The target is a YcxB-like protein domain-containing protein.

Target sequence: MDIKEIEKRFFCGKVEAVFYNSKTFMRRMKALYLVAGIYFLWMVMQSFYWDHRVEYLLGVLFCLWRLVRQDEVMCVVAEKGIVVRQRYLTWKSFWEEQLSPSKRLIFLAYNQNFFLSADGKVIHMGNPATGNVVTIPVALQFLNKKDRQLLKQHINRRQENQDIS

Starting minibinder sequence: PSREERVRAFARVQGLSEEDVEQMTMFLSPVLANYAQSGNEAAFINNVAALAGSKMVDVEEFIRVALDDPEIRERALQYVRENQ

The predicted pose of the binder on its target:
């Protein structure tokens, strides 16, 4: 999903920064799919498992697809808010992430009452003065530490400027 | 029927998962609360349109379902048509 499509779909204004998964996480994920793909291929070659051969073949194809798939946008900082990738919590949301990853992006406007945790991994929404705070299931833990701190700085600056305006 | 019930029914008709239905309802509440406090119509209209866009639902129908005030609803529809 490119930057211009994000600007159009989310009505977020001009994109100022884009964040992706950390390189370490990406290397670990590709290694996992490579190992799993080799295991599934080996199971396909074992004729003793006829009832499961189709399932293992689909596993090989899925792992190949994941290995060649480009890195997805995890977070976008724009003029009016941020666009962030949701964390999948169920098998249905896992398959939605695989088949329609653009549906897993959400928009959070700077004028909404949200804030990042101290480590930048979690987004809370609500009013901390009243204690009515909920946690939004986002995938920020997969950014490296530097990117989470930059994101936090961007959000803090923008929310202060929105209050002044 | 309440706005939350209307939005949930709309989201289910659009074929969203129960997870996404809950998220749409969850995100609409702070948008409405912020508008009630600030009165900023431009920010409110943008946030409602962005919420519908983020779930890839019919943006115009969502606006008709979620907004009760006919004047604000018409301005929101105009905003969407001009920015698509």
């Amino acid at each position: 999903m490119d930057i211009k499509e994000i600007e159009k779909r989310f009505f977020c204004g001009k994109v100022e920064a884009v964040f992706y998964n950390s390189k370490t996480f990406m290397r670990r994920m590709k290694a996992l799919y490579l190992v799993a793909g080799i295991y599934f291929l080996w199971m396909v070659m074992q004729s003793f498992y006829w009832d499961h051969r189709v399932e293992y073949l689909l596993g090989v194809l899925f792992c190949l697809w994941r290995l060649v798939r480009q890195d997805e946008v995890m977070c976008v900082v724009a003029e009016k808010g941020i666009v962030v990738r949701q964390r999948y919590l169920t098998w249905k949301s896992f398959w939605e992430e695989q088949l329609s990853p653009s549906k897993r992006l959400i928009f959070l406007a700077y004028n909404q009452n949200f804030f990042l945790s101290a480590d930048g991994k979690v987004i809370h929404m609500g009013n901390p003065a009243t204690g009515n705070v909920v946690t939004i299931p986002v995938a920020l833990q997969f950014l490296n530490k530097k990117d989470r701190q930059l994101l936090k700085q961007h959000i803090n600056r923008r929310q202060e400027n929105q209050d002044i305006s | 029927p309440s706005r939350e019930e209307r939005v949930r029914a709309f989201a289910r008709v659009q074929g969203l998962s129960e997870e996404d239905v809950e998220q749409m309802t969850m995100f609409l509440s702070p948008v409405l609360a912020n508008y009630a406090q600030s009165g900023n119509e431009a920010a409110f209209i943008n946030n409602v349109a962005a919420l519908a866009g983020s779930k890839m639902v019919d943006v115009e129908e969502f606006i008709r379902v979620a907004l009760d005030d006919p004047e604000i609803r018409e301005r929101a529809l105009q905003y969407v048509r001009e920015n698509q």

All structures and binding changes here are computed predictions, not laboratory measurements.

Q: Binder Asn46, in helix 3, rests against target Phe11 and hydrogen-bonds to its backbone. Would Asn46→Met change the predicted binding of the starting design, our first incumbent?

A: Yes, binding is predicted to be weaker, and the incumbent stays. The mutant has no reliably modelled placement on the target. Methionine cannot replace the amide's hydrogen bond to the backbone, which may explain the loss.

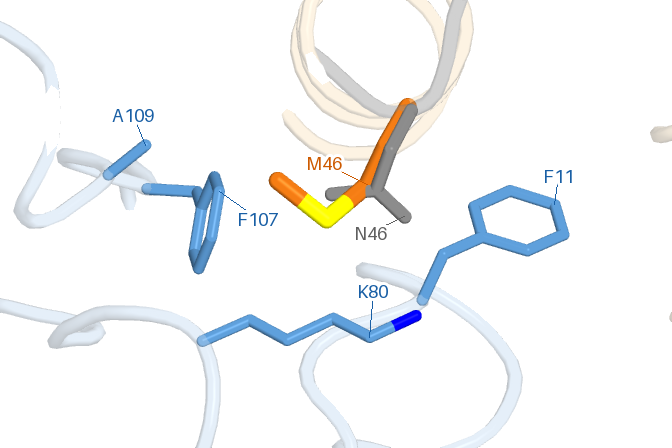
Asn46→Met near target Phe11, Lys80 and Phe107, with the old side chain gray, the new one orange and target residues blue. The close-ups each come from a single predicted structure, whose polar contacts are dashed; only those that persist from model to model count as bonds in the text.

Q: Binder Lys55, in helix 3, only grazes target Arg9, Gln86 and Ile106. Is Lys55→Tyr an upgrade for predicted binding?

A: Yes, it is a predicted upgrade, and this mutant becomes the incumbent. The tyrosine merely brushes target Ile106, but other contacts shift. Binder Asn46 gains a hydrogen bond to target Lys80, binder Ser54 gains one to the backbone of target Phe107, and binder Val59 meets target Phe11, while binder Asn34 stops packing against target Asn111. The benefit may be indirect, through better seating of helix 3 or removal of a positive charge near target Arg9.

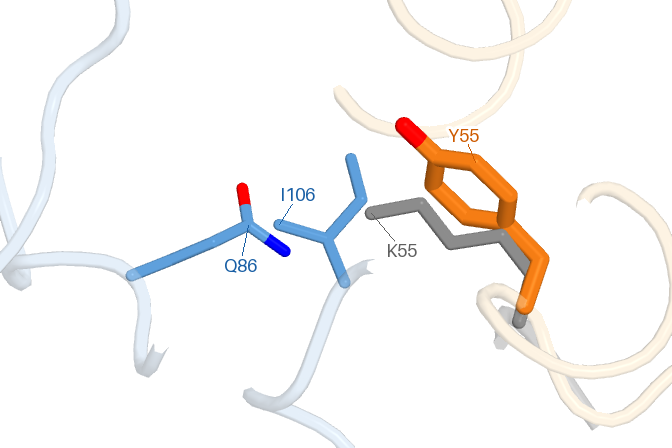
Lys55→Tyr with target Gln86 and Ile106.

Q: Binder Asn46 now lies against target Phe11 and Lys80 and hydrogen-bonds to both. Does the Asn46→Phe mutant lose predicted affinity?

A: Yes, a great deal of predicted affinity is lost. The ring touches target Phe11, Cys12, Lys80 and Phe107, but the hydrogen bonds disappear, and binder Val59 and Val80 lose hold of target Phe11. Gains elsewhere, including a salt bridge from binder Asp20 to target Arg104, do not compensate. Added packing seems a poor substitute for the amide's bonds.

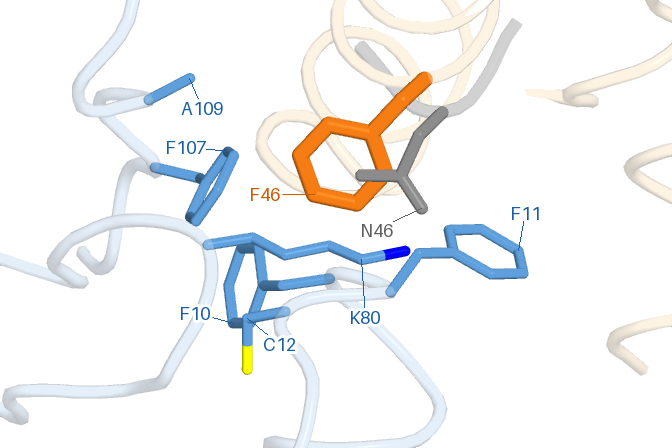
Asn46→Phe with target Phe11, Cys12, Lys80 and Phe107.

Q: Asn46→Glu puts a negative charge where the binder's amide bonds to target Lys80 and the Phe11 backbone. Would the mutant be expected to bind differently from the incumbent?

A: Yes, it is expected to bind more weakly. Glutamate forms a salt bridge with target Lys80, but gives up the backbone bond, and binder Tyr79 loses its own hydrogen bond to that lysine. Like methionine and phenylalanine, charged glutamate has no side-chain hydrogen-bond donor, which is probably what this position needs.

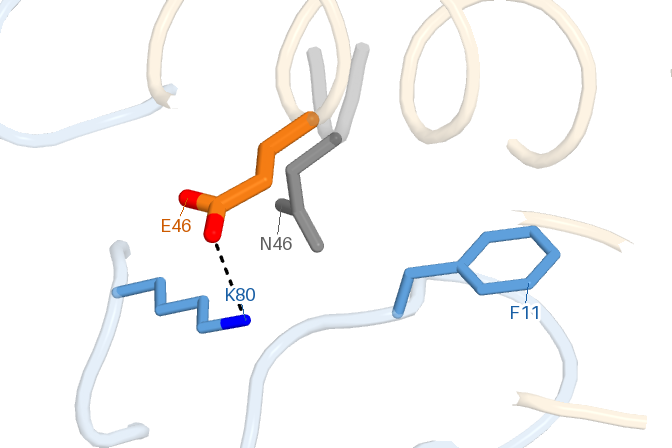
Asn46→Glu with target Phe11 and Lys80.

Q: Binder Ser54, in helix 3, touches target Ile106, hydrogen-bonds to the backbone of target Phe107, and bonds through its own backbone to target Arg9. Is Ser54→Met a predicted upgrade?

A: No, it is a large predicted downgrade, and the modelled complex is too uncertain to show new contacts. Serine likely fits because it can bring a small hydroxyl close to the target's strand, whereas methionine is longer and has no such group.

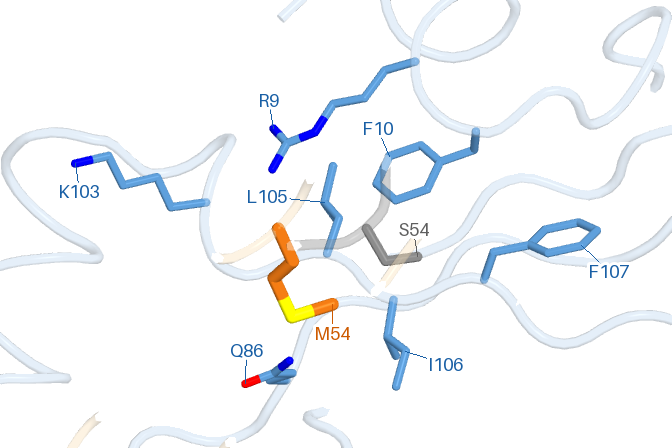
Ser54→Met with target Arg9, Phe10, Ile106 and Phe107.

Q: Binder Phe27, in helix 2, lies across target Ile106, Met125 and Ile136. Does Phe27→Ala cost any computed affinity?

A: Yes, computed affinity falls sharply. Alanine makes no lasting contact with the target, and the hydrogen bond from binder Gln23 to target Gln86 also goes, although binder Ala50 picks up target Phe10. A methyl group is presumably too short to cover the hydrophobic patch that the ring buries.

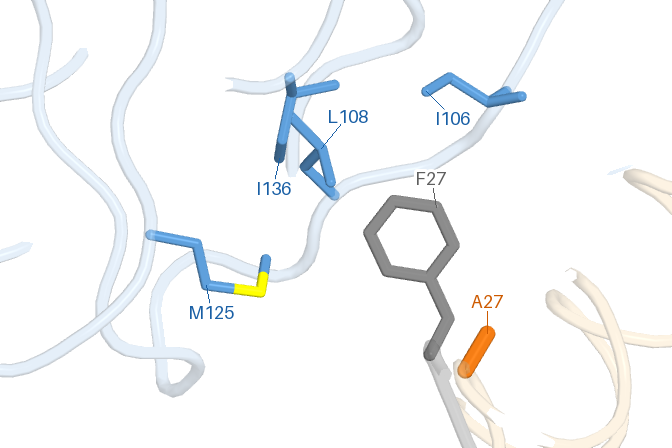
Phe27→Ala with target Ile106, Leu108, Met125 and Ile136.

Q: Binder Ala50, in helix 3, sits against target Phe107. Would Ala50→Tyr alter predicted binding?

A: Yes, the mutant is predicted to bind far more weakly, and no trustworthy arrangement of the two proteins emerges. The helix probably runs so close to the target here that a large ring cannot fit without pushing them apart.

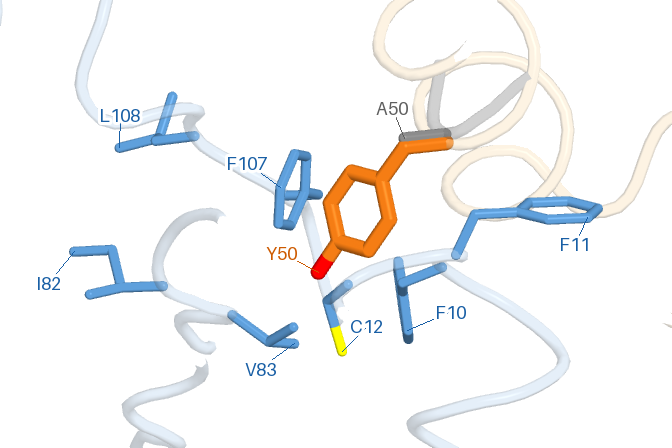
Ala50→Tyr laid onto the incumbent's pose, with target Phe10, Phe11, Cys12 and Phe107.

Q: Binder Asn47, in helix 3, hydrogen-bonds to target Asn111. Does Asn47→Tyr improve on the incumbent's modelled binding?

A: No, it is modelled as a downgrade. Tyrosine still hydrogen-bonds to target Asn111 and packs against it and target Phe107, Ala109 and Gln112, while binder Phe27 reaches target Leu108. These contacts do not explain the decline, but they show that touching more of the target need not help.

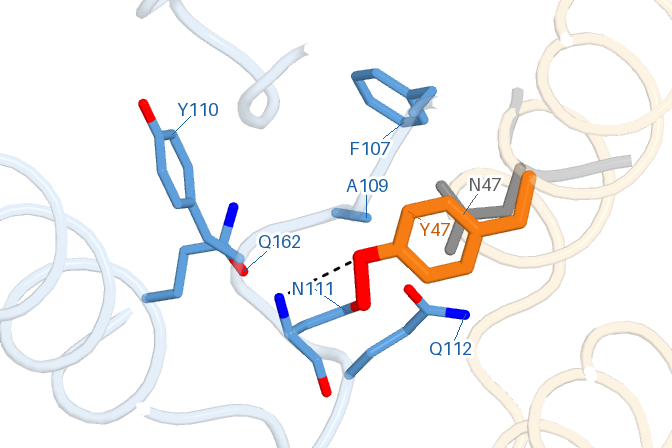
Asn47→Tyr with target Phe107, Ala109, Asn111 and Gln112.

Q: Ala50→Leu replaces the binder's methyl group beside target Phe107 with a branched aliphatic side chain. Does this mutant lose predicted affinity?

A: Yes, the predicted loss is large, and the binder cannot be placed with confidence. Since leucine and tyrosine both fare badly, the likely problem is size, even for a side chain whose hydrophobic chemistry suits a neighboring phenylalanine.

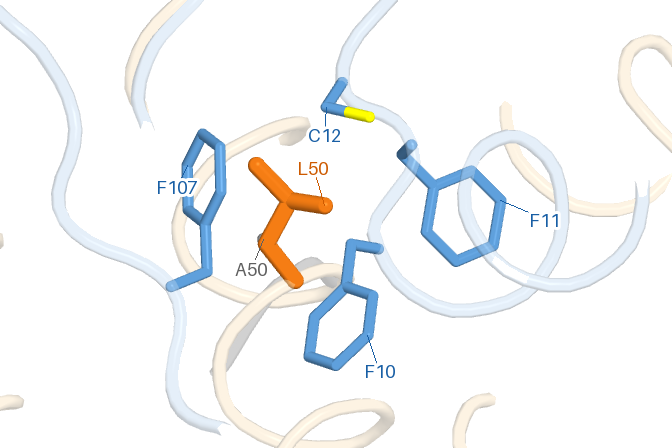
Ala50→Leu laid onto the incumbent's pose, with target Phe10, Phe11, Cys12 and Phe107.

Q: Binder Val59, in helix 4, leans on target Phe11. Would Val59→Asp make a difference to expected binding?

A: No, expected binding is essentially the same, and the incumbent keeps valine. Aspartate only skims target Phe11, while binder Phe27 adds contact with target Leu108. The valine contact seems peripheral, perhaps leaving a charged replacement free to face water.

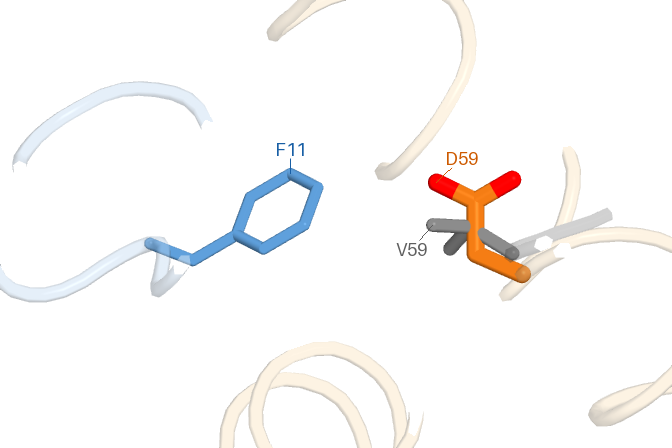
Val59→Asp with target Phe11.

Q: Binder Ala49, in helix 3, also touches target Phe11. Is Ala49→Met a step up in predicted binding?

A: No, the prediction is a large step down. Methionine still meets target Phe11, but binder Val80 and Asn83 lose that ring, and binder Tyr79 loses its bond to target Lys80. New packing of binder Phe27 against target Leu108 and binder Asn34 against target Asn111 does not make up for it. The longer side chain may crowd helix 5 away from the target.

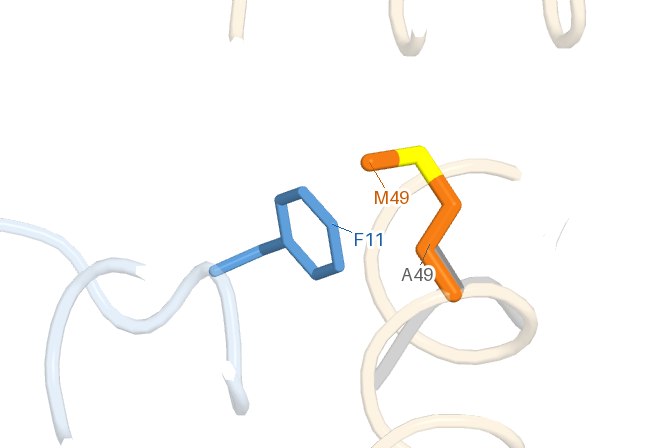
Ala49→Met with target Phe11.

Q: Ser54→Glu places a carboxylate where the binder's serine touches target Ile106 and bonds to target Arg9 and the Phe107 backbone. Is computed affinity lost?

A: Yes, it drops steeply in the computation, and no dependable binding geometry is found. Opposite charge near target Arg9 is apparently not enough. Together with the methionine mutant, this suggests a tight site suited to a short hydrogen-bonding side chain.

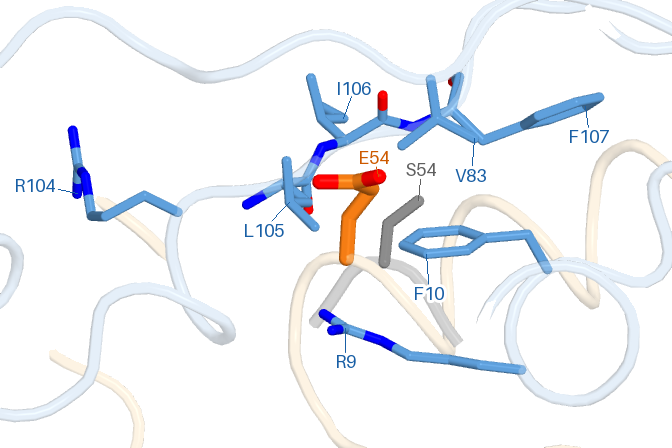
Ser54→Glu laid onto the incumbent's pose, with target Arg9, Arg104, Ile106 and Phe107.

Q: Binder Pro30, in helix 2, contacts target Met125. Would Pro30→Phe change how strongly the binder is predicted to bind?

A: Yes, it is predicted to bind far more strongly, and this mutant, which retains Tyr55, becomes the incumbent. The ring spans target Met125, Asn127 and Val134. Binder Phe27 gains target Leu108, and binder Ala33 meets target Pro128. Phenylalanine likely extends the hydrophobic contact around binder Phe27, and removing a proline may also steady the helix.

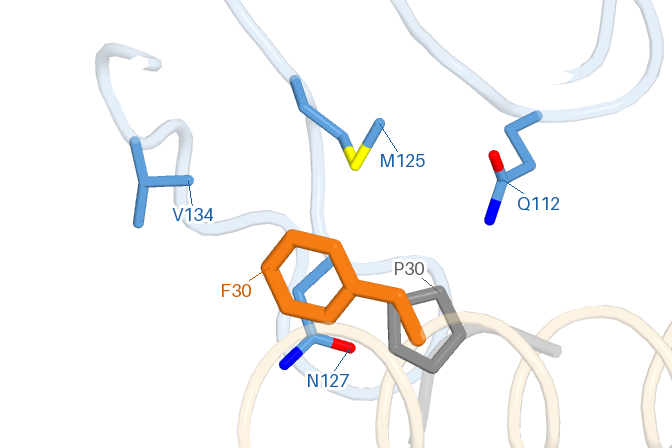
Pro30→Phe with target Gln112, Met125, Asn127 and Val134.

Q: Binder Ala49 still rests on target Phe11 in the new incumbent. Is Ala49→Phe an upgrade for modelled binding?

A: No, it is modelled as a severe downgrade. The two rings touch, and binder Met26 and Asn46 gain packing against target Val134 and Lys80, respectively. However, binder Ala33 loses target Pro128, binder Val59 loses target Phe11, and the bond from binder Tyr79 to target Lys80 breaks. As with methionine, bulk here appears to disturb the surrounding contacts.

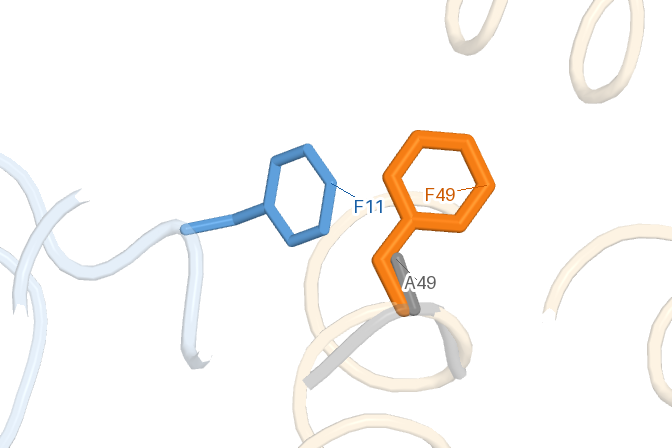
Ala49→Phe with target Phe11.

Q: Binder Asn83, in helix 5, lies against target Phe11. Does the Asn83→Leu mutant give up any predicted affinity?

A: No, predicted affinity is roughly preserved, and the incumbent stands. Leucine keeps the same contact, and binder Met26 meets target Val134. This position may be too exposed to reward a more hydrophobic side chain.

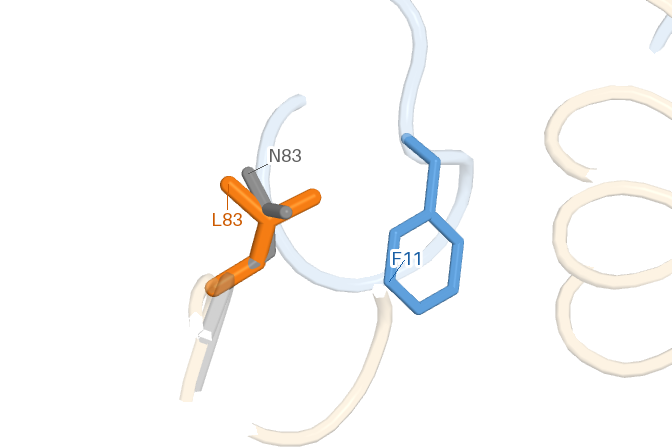
Asn83→Leu with target Phe11.

Q: Binder Asn34, in helix 2, hydrogen-bonds to the backbone of target Asn111 in the incumbent. Would Asn34→Gln shift computed binding?

A: No, computed binding is about the same, and the mutation is not carried forward. Glutamine loses the bond and only lightly touches target Asn111 and Pro128, while binder Met26 gains target Val134 and binder Phe30 gains target Pro128. The bond may contribute little, or the new packing may offset its loss.

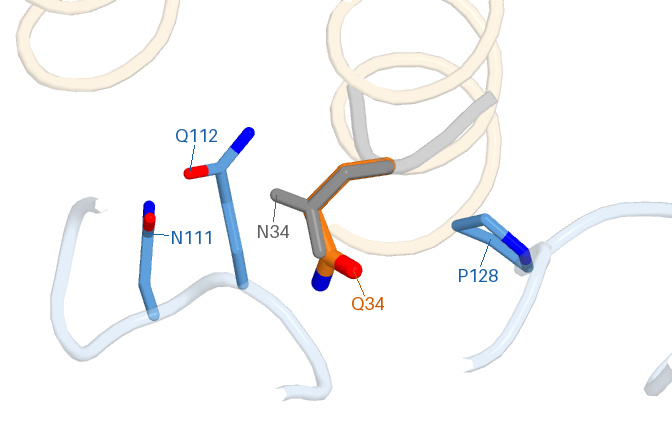
Asn34→Gln with target Asn111, Gln112 and Pro128.

The best design in the series carries Lys55→Tyr + Pro30→Phe and is predicted to bind far better than the start, with a confidently modelled interface.

Final sequence: PSREERVRAFARVQGLSEEDVEQMTMFLSFVLANYAQSGNEAAFINNVAALAGSYMVDVEEFIRVALDDPEIRERALQYVRENQ

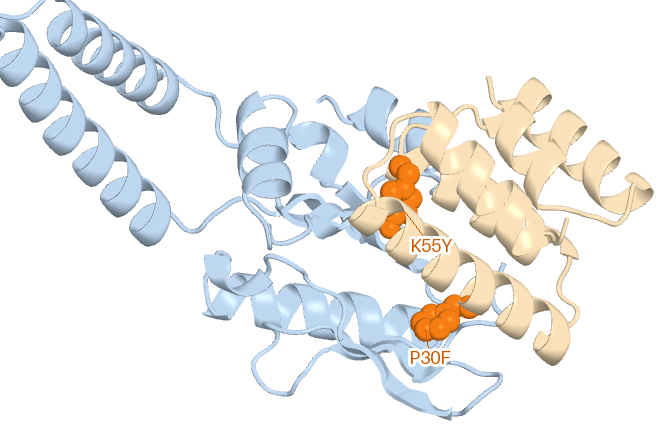
The whole final complex, with the target pale blue, the binder pale orange and the Lys55→Tyr + Pro30→Phe side chains as orange spheres.

Against this target, the predictions favor large hydrophobic side chains on binder helix 2: Phe27 over target Ile106, Leu108, Met125 and Ile136, and Phe30 over target Met125, Asn127 and Val134. On binder helix 3 they favor compact polar residues, with Asn46 bonding to target Lys80 and the Phe11 backbone, binder Asn47 to target Asn111, and binder Ser54 to the target's Phe107 backbone. Between these, the binder's small Ala49 and Ala50 sit against target Phe11 and Phe107. Tyrosine is preferred to lysine at binder position 55, though it makes little direct contact.

Binder positions 34, 59 and 83 each tolerate the one replacement tried. The predictions argue against trimming binder Phe27 to alanine, trading the amides at binder positions 46 and 47 for more packing or, at 46, a salt bridge, and adding bulk at binder positions 49, 50 or 54.